User: The target is an outer membrane protein beta-barrel domain-containing protein from Chryseobacterium.

Target sequence: MKKILLAGAVALFGLSNAQIAKGTTYLSGSVGYSQVETNNGNDKKENFNVLPTVGYFVNTNLAIGLGVGYQTEKNTVSTTTTLGNTTVVNESVVKTPAFVVAPFVRKYWTLSDKLYFFGQLAVPMQFGKTETETSSVATTTTGAGTTVSTNSTSTEAKYTKIGVTVKPGLDYFLNKNWSIEATIGEFGYSNYKPKDGDATNNYNFGLNLSSVTFGVKYVFAK

Starting nanobody: QGQLVESGGGLVQPGGSLRLSCADAGSIISTNSAAWYRQAPGKERELVARIFSNGKTIYADFVKGRFTISRDNAKSTLYLQMNSLKPEDTAMYYCARPDRKKGGGGEYWGQGTRVTVSA

A model of the two together, with the target as the first chain:
Amino acid sequence: MKKILLAGAVALFGLSNAQIAKGTTYLSGSVGYSQVETNNGNDKKENFNVLPTVGYFVNTNLAIGLGVGYQTEKNTVSTTTTLGNTTVVNESVVKTPAFVVAPFVRKYWTLSDKLYFFGQLAVPMQFGKTETETSSVATTTTGAGTTVSTNSTSTEAKYTKIGVTVKPGLDYFLNKNWSIEATIGEFGYSNYKPKDGDATNNYNFGLNLSSVTFGVKYVFAK
Amino acid sequence: QGQLVESGGGLVQPGGSLRLSCADAGSIISTNSAAWYRQAPGKERELVARIFSNGKTIYADFVKGRFTISRDNAKSTLYLQMNSLKPEDTAMYYCARPDRKKGGGGEYWGQGTRVTVSA
Repeated sequence: MKKILLAGAVALFGLSNAQIAKGTTYLSGSVGYSQVETNNGNDKKENFNVLPTVGYFVNTNLAIGLGVGYQTEKNTVSTTTTLGNTTVVNESVVKTPAFVVAPFVRKYWTLSDKLYFFGQLAVPMQFGKTETETSSVATTTTGAGTTVSTNSTSTEAKYTKIGVTVKPGLDYFLNKNWSIEATIGEFGYSNYKPKDGDATNNYNFGLNLSSVTFGVKYVFAK
Repeated sequence: QGQLVESGGGLVQPGGSLRLSCADAGSIISTNSAAWYRQAPGKERELVARIFSNGKTIYADFVKGRFTISRDNAKSTLYLQMNSLKPEDTAMYYCARPDRKKGGGGEYWGQGTRVTVSA
């Protein structure tokens, strides 16, 4: 069964003899950015990451590697509430900057002489902090006049996040030594553990164009 | 955490204009809520204006359209454009942003810049 499936897969995708040889080493760097706005621009979620990476092909078209980098997520919620004579504008901003360590395994399938599809299984680990800011302004209007009061608070706490992700991608070789790659979507699980709190589990089972990453890779060809 | 430095204050005639600036070495103003406050002699410190991270602004009632709060995210600088100044605007003006103390906190204040409006 496995040999038949492999032969079938090669027949379906392999109009080319191109392969990435066992023993091939590469260095790469990638950046990712995503942004979602809702509630007429009052609610915003931004994600940014940068991930220098090294990889090594343990077999033809099969690599292991390690990414080490940085990520941050910013979640902003803004509300305006009127209760009687008082209008309150409130803003909550939560940032989660973190150092990232992401070991991975990646399997490649040849599409053409220069183009490969790949699947990447990774165990991203994040070590960071959650920074929470809340700001408010309350305006109260009475017959005697208008009163404006304001408050702002800020807290931070360390956290650890460990997950398992699967990412599909495309890798296009400009020449023997340089390629560009992109990943689209993510399937995964994560466990978020604040230093002084209970862990939270999160599951993601979908393709999401807002999770696109781009990278440049240098391959030490033999 | 960085230091807040206000500038642009001075002596001006009624009806004049001043532009106050607040530089934040910690770059918190560029990404977070920030505000201008003022304190006249013998009075309590009061809000002049606040700008939220999404760009929304709120002004104290006494501003009545004369002042504009803004910021330059690239420079991490908060501004207060003050037009049609009146003698009652004479005060020490402070910028403020959230205080990043462990365990939570209020606002962090600069040293202030003095604005005097007199004939």

All structures and binding outcomes here are computed estimates, and none has been measured.

The first step is N54R/K56R in the binder's CDR2, numbering each chain sequentially. N54 hydrogen-bonds to target S78 and E91, while K56 bonds to target T80 and rests on V89. Would the variant be predicted to bind more weakly than its parent, or more strongly?

Reply: More strongly, most likely, so it becomes the parent. R54 keeps its backbone bond to target E91, forms a salt bridge with E37, bonds to the G41 backbone and lies against T76 and the like-charged K44. R56 repeats the lysine's contacts. The longer reach at 54 may explain the gain, though neither replacement is tested alone.

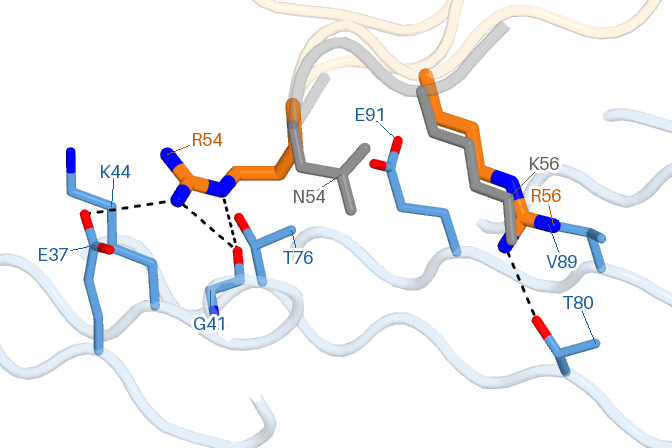
N54R/K56R near target E37, G41, T80 and V89, with old side chains gray, new ones orange and target residues blue. Only one of the repeated predictions is pictured each time, with dashes for its possible hydrogen bonds; some don't hold up in repeat predictions, and the text doesn't count them.

User: In CDR1, S30 has no stable contact, T31 bonds to target K74 and K95, and N32 to target K95 and E133. True or false: S30G/T31G/N32Y changes predicted binding very little.

Reply: False; predicted binding improves, and all three carry forward. G30 stays free, G31 keeps the backbone bond to target K74, and Y32 lies against target V93 and E133. The bonds to target K95 go, as does its proximity to the binder's like-charged R100. Aromatic packing and reduced repulsion could both contribute.

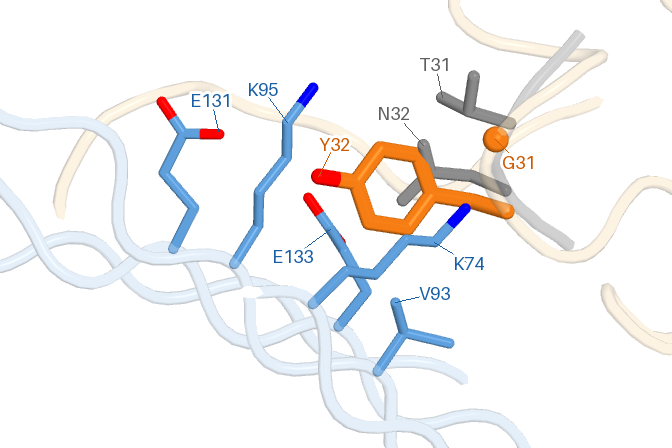
N32Y and T31G beside target K74, V93, K95 and E133.

User: Binder Y32 covers target V93 and E133, R56 contacts target T80 and V89, and D99's backbone bonds to target S154. Would Y32R/R56Y/D99R outcompete the parent?

Reply: No, it is predicted to lose, so the parent stays. R32 gains a salt bridge to target E133 but leaves V93, Y56 loses the bond to target T80, and R99 only grazes target S154 and T155. The new charge pair probably cannot repay the lost packing and hydrogen bonds.

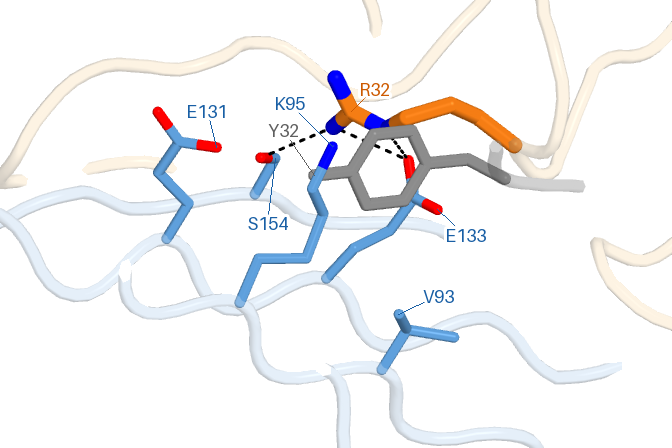
Y32R with target V93, K95, E131 and E133.

User: Binder F52 sits on target V89, E91, S135 and V137, R54 reaches target E37 and G41, and E107 bonds to target S152. Is F52N/R54N/E107T a predicted upgrade?

Reply: No, it's a large predicted downgrade and is dropped. The variant has no reliable modelled placement, so its contacts are unknown. Removing a ring from the target's valines while undoing the arginine at 54 is plausibly costly, but the blame cannot be divided.

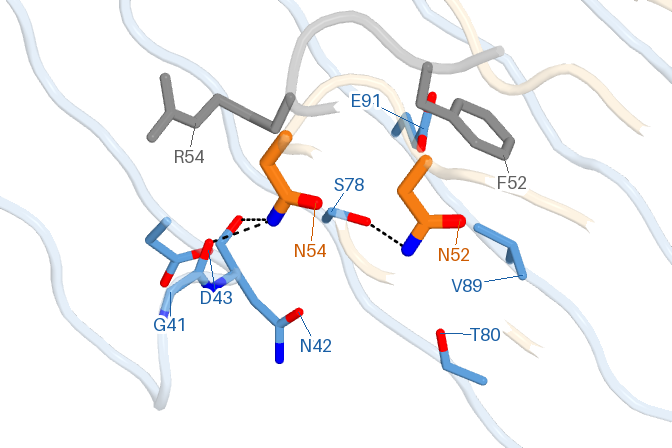
R54N and F52N near target G41, S78, V89 and E91.

User: In CDR3, R100 forms salt bridges with target E131 and E133. Should we expect R100F to bind more weakly than the parent, or more strongly?

Reply: More strongly, by prediction, and this is the new parent. F100 spreads across target E131, T132, E133, S154, T155 and E156. Binder Y32 gains a hydrogen bond to target E131 and binder S33 gains bonds to E133, although binder S53 loses one to E91. Despite its acidity, this patch seems to suit a flat ring spanning two strands better than a flexible positive charge.

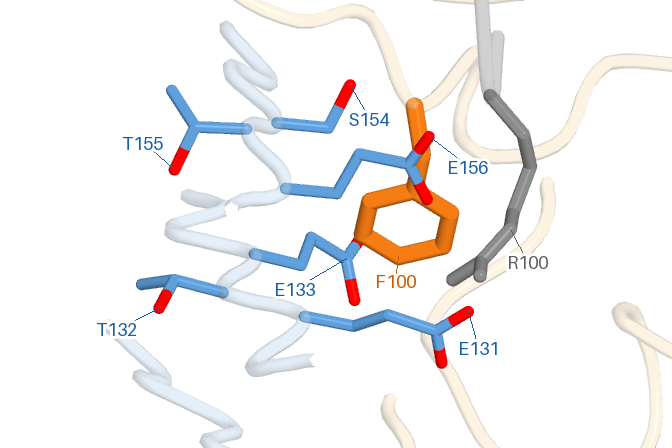
R100F against target E131 to E133 and S154 to E156.

User: Binder S33 bonds to target E133 and S135, I58 touches target V89 and V137, and G106's backbone bonds to target S154. True or false: S33M/I58R/G106F makes little difference to predicted binding.

Reply: False; computed binding deteriorates sharply, and the parent stands. No dependable pose emerges to explain it. Each replacement is suspect: methionine removes a bonding hydroxyl, arginine brings charge to a nonpolar patch, and phenylalanine may crowd a close backbone contact.

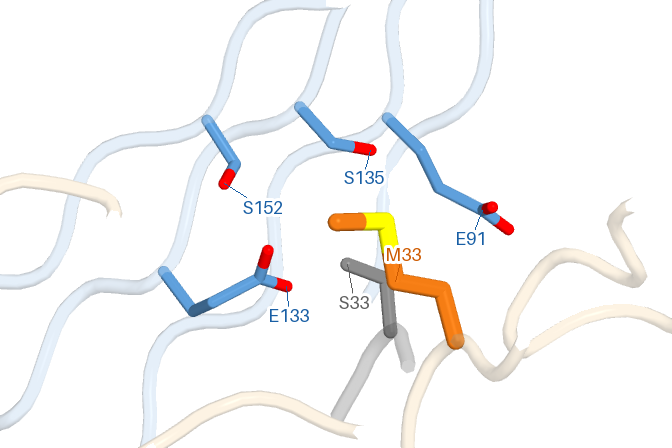
S33M among target E91, E133, S135 and S152.

User: Binder Y32 now touches target V93, K95 and E133 and bonds to E131, while D99 still bonds to target S154. Would Y32R/D99T outcompete the parent?

Reply: No, it would be expected to lose and is set aside. T99 preserves the backbone bond, whereas R32 trades the tyrosine's contacts for a salt bridge with target E133. Both variants carrying Y32R fall behind, suggesting that the ring suits this site better, though neither isolates it.

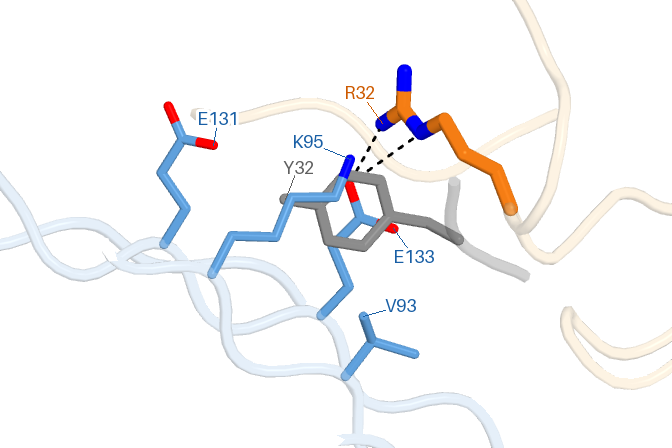
Y32R beside target V93, K95, E131 and E133.

User: Binder F100 spans the target strands around E133 and T155, and G106 bonds to target S154. Is F100S/G106Y an upgrade in the predictions?

Reply: No, it's a steep predicted downgrade, with no trustworthy pose, so the parent remains. Serine presumably cannot cover the surface that phenylalanine does, and tyrosine may restrict a loop that relies on glycine's flexibility.

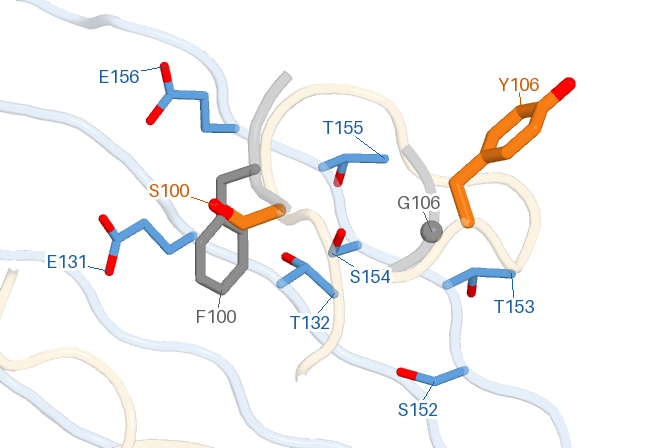
F100S/G106Y laid onto the parent's pose, near target E131, S152, S154 and E156.

User: Binder R54 pairs with target E37, bonds to G41 and E91, and leans on K44 and T76. Would R54K be predicted to bind more weakly or more strongly?

Reply: Probably neither; they are modelled as roughly equal, and the parent keeps arginine. K54 retains target G41, T76 and E91 without the E37 salt bridge or the contact with K44. That bridge therefore looks dispensable, perhaps because repulsion from K44 disappears with it.

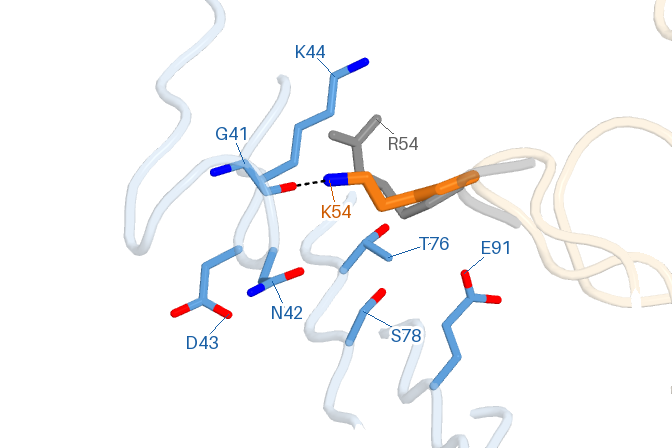
R54K near target G41, K44, T76 and E91.

User: Binder R50 touches target V137 and bonds to T150, while F52 and I58 share target V89 and V137. True or false: R50E/F52H/I58M leaves predicted binding nearly unchanged.

Reply: False; predicted binding deteriorates greatly, and nothing carries forward. The placement is too uncertain to read contacts from. Reversing a charge and making the ring more polar may together disrupt the cluster over the target's valines.

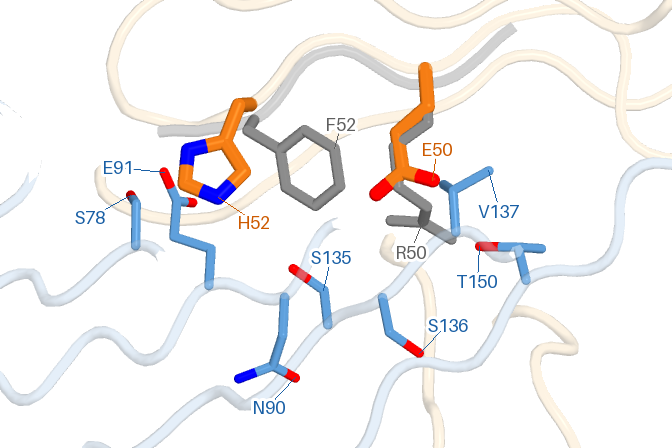
F52H and R50E laid onto the parent's pose, with target E91, S135, V137 and T150.

User: Binder Y32 lies over target V93, K95 and E133, R50 meets target V137 and T150, and G105 pairs backbone to backbone with target S154. Would Y32H/R50T/G105Q outcompete the parent?

Reply: No, the prediction has it losing by a wide margin, so it is discarded. The binder shifts, none of the new residues holds a lasting contact, and binder S33 loses its bonds to target E133. Disturbing all three CDRs together probably removes too many anchors.

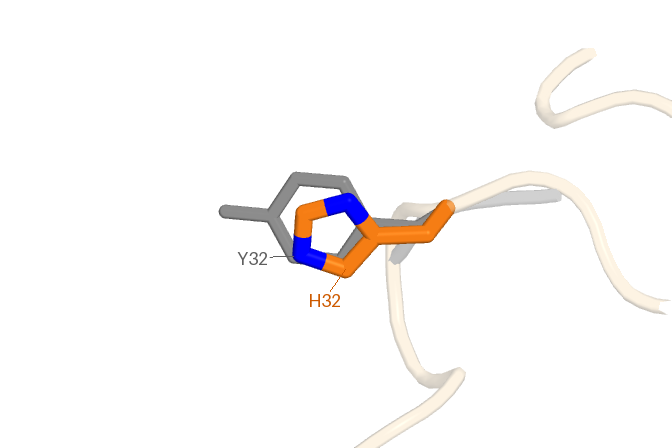
Y32H, with the parent laid onto the variant's pose and no target residue near enough to draw.

User: Binder S53 hydrogen-bonds to target K74 and, through its backbone, to E91. Is S53L a predicted upgrade?

Reply: No, it's a major computed downgrade, and serine stays. L53 keeps the backbone bond and presses against target T76 and E91, but cannot bond to K74. The binder moves, with G31 losing target K74 and Y32 losing target K95 and E131. This single replacement suggests that the small, polar serine helps seat neighboring CDR1.

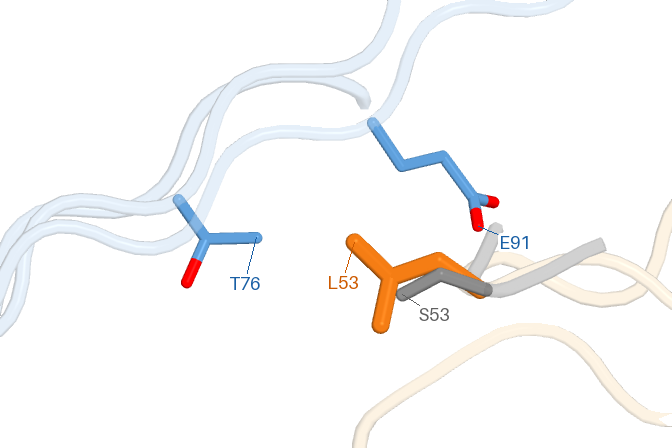
S53L near target T76 and E91, with the parent laid onto the variant's pose.

User: In CDR3, P98 rests against target E133. Would P98R be expected to bind more weakly than the parent, or more strongly?

Reply: More weakly, according to the prediction, so proline stays. R98 forms a salt bridge with target E133 and touches S152. However, binder S33 loses its bond to target S135, and framework Y37 and L47 leave target T150. Accommodating arginine apparently costs more elsewhere than it earns locally.

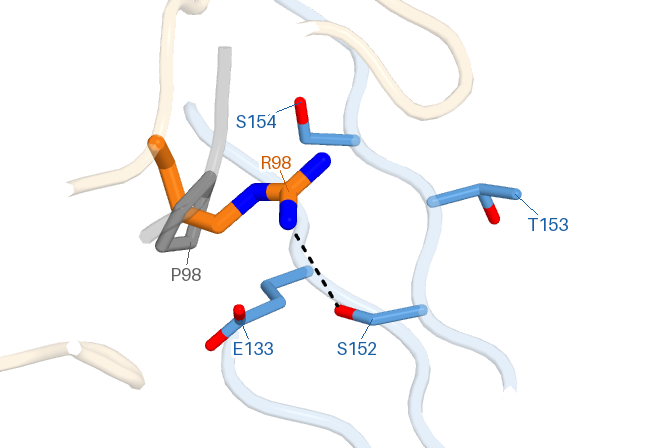
P98R with target E133, S152, T153 and S154.

User: Binder F52 covers target V89, E91 and S135 to V137, and I58 shares both valines. True or false: F52L/I58F changes predicted binding very little.

Reply: True, as modelled, and the parent is retained. L52 touches only target E91, while F58 lies on target V89 and V137. A ring at 58 may compensate for the smaller side chain at 52.

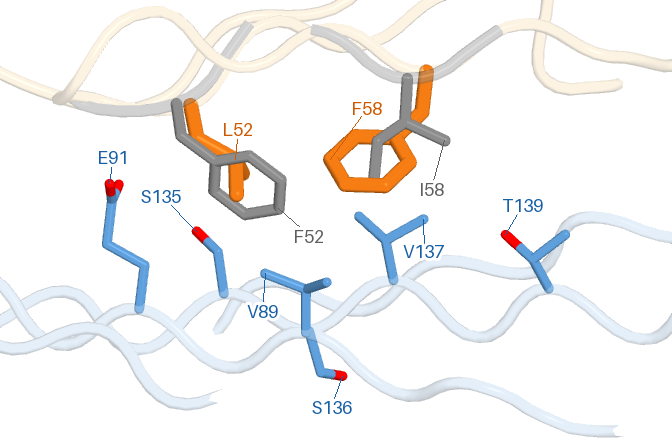
F52L/I58F over target V89, E91, S135 and V137.

User: Binder G31 and S53 both bond to target K74, and S53's backbone also bonds to target E91. Would G31V/S53Y outcompete the parent?

Reply: No, the predictions favor keeping the parent. In a shifted pose, V31 merely brushes target V93, and Y53 lies on target T76 and E91, keeping its backbone bond. Both bonds to K74 vanish, as with S53L, which plausibly unseats CDR1.

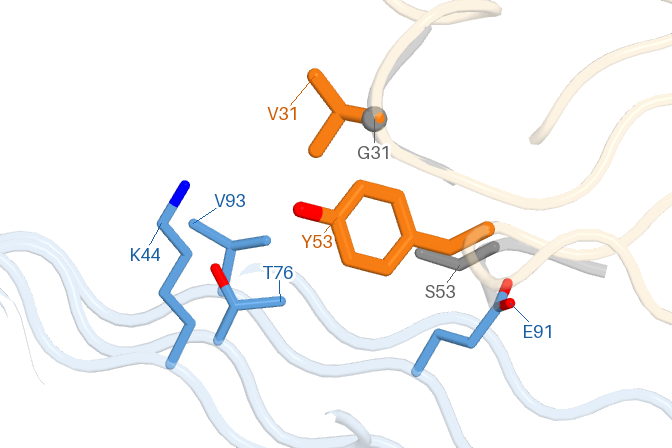
G31V/S53Y near target T76, E91 and V93, with the parent laid onto the variant's pose.

User: The hydroxyls of binder Y32, S33 and S53 are next: Y32 bonds to target E131, S33 to target E133 and S135, and S53 to target K74. Is Y32F/S33I/S53T a predicted upgrade?

Reply: No, it's a severe predicted downgrade and is not kept. The binder repositions, leaving F32 without a consistent partner and I33 against target E91. T53 touches target T76 and bonds to E91 but not K74. The lost hydrogen bonds probably help align the binder, though their separate roles are unresolved.

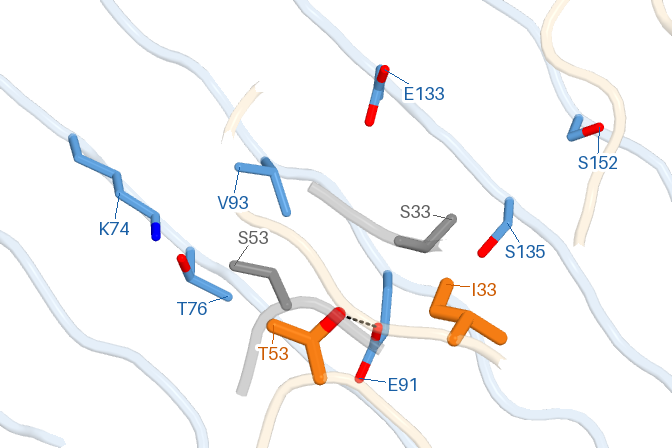
S53T and S33I among target K74, T76, E91, E133 and S135.

User: Which design ranks highest overall?

Reply: The one carrying S30G/T31G/N32Y/N54R/K56R/R100F. Its predicted binding is far better than the start's, with moderate confidence in the modelled interface.

Its sequence is: QGQLVESGGGLVQPGGSLRLSCADAGSIIGGYSAAWYRQAPGKERELVARIFSRGRTIYADFVKGRFTISRDNAKSTLYLQMNSLKPEDTAMYYCARPDFKKGGGGEYWGQGTRVTVSA

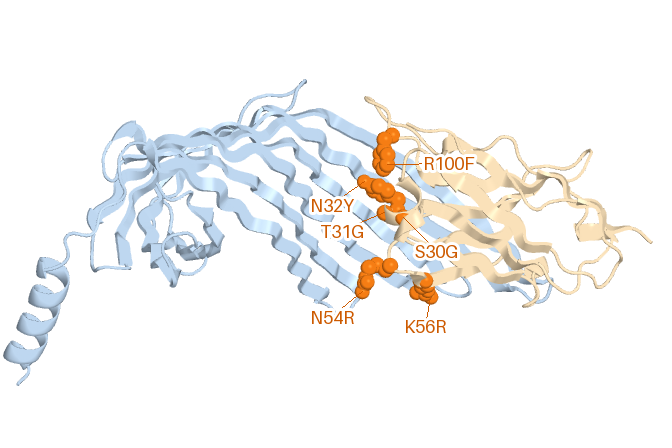
The whole final complex, with the target pale blue, the binder pale orange and side chains that differ from the start as orange spheres.

User: What does this target want from a binder?

Reply: The predictions favor packing across its strands: binder F100 over the stretches around target E133 and T155, binder Y32 beside target V93, and nonpolar side chains at binder 52 and 58 by target V89 and V137. They also favor serines at binder 33 and 53 for hydrogen bonding, and a long positive side chain at 54, either arginine or lysine, reaching target G41. The best design keeps binder R50 against target T150, R56 against target T80, and glycines at 105 and 106 bonded to target S154, although these are only ever replaced in combination.

The predictions argue against larger side chains at binder 53, and against arginine at 32, 98 or 100. Each of those arginines makes a salt bridge with target E133, yet the designs with tyrosine, proline and phenylalanine at those positions rank higher.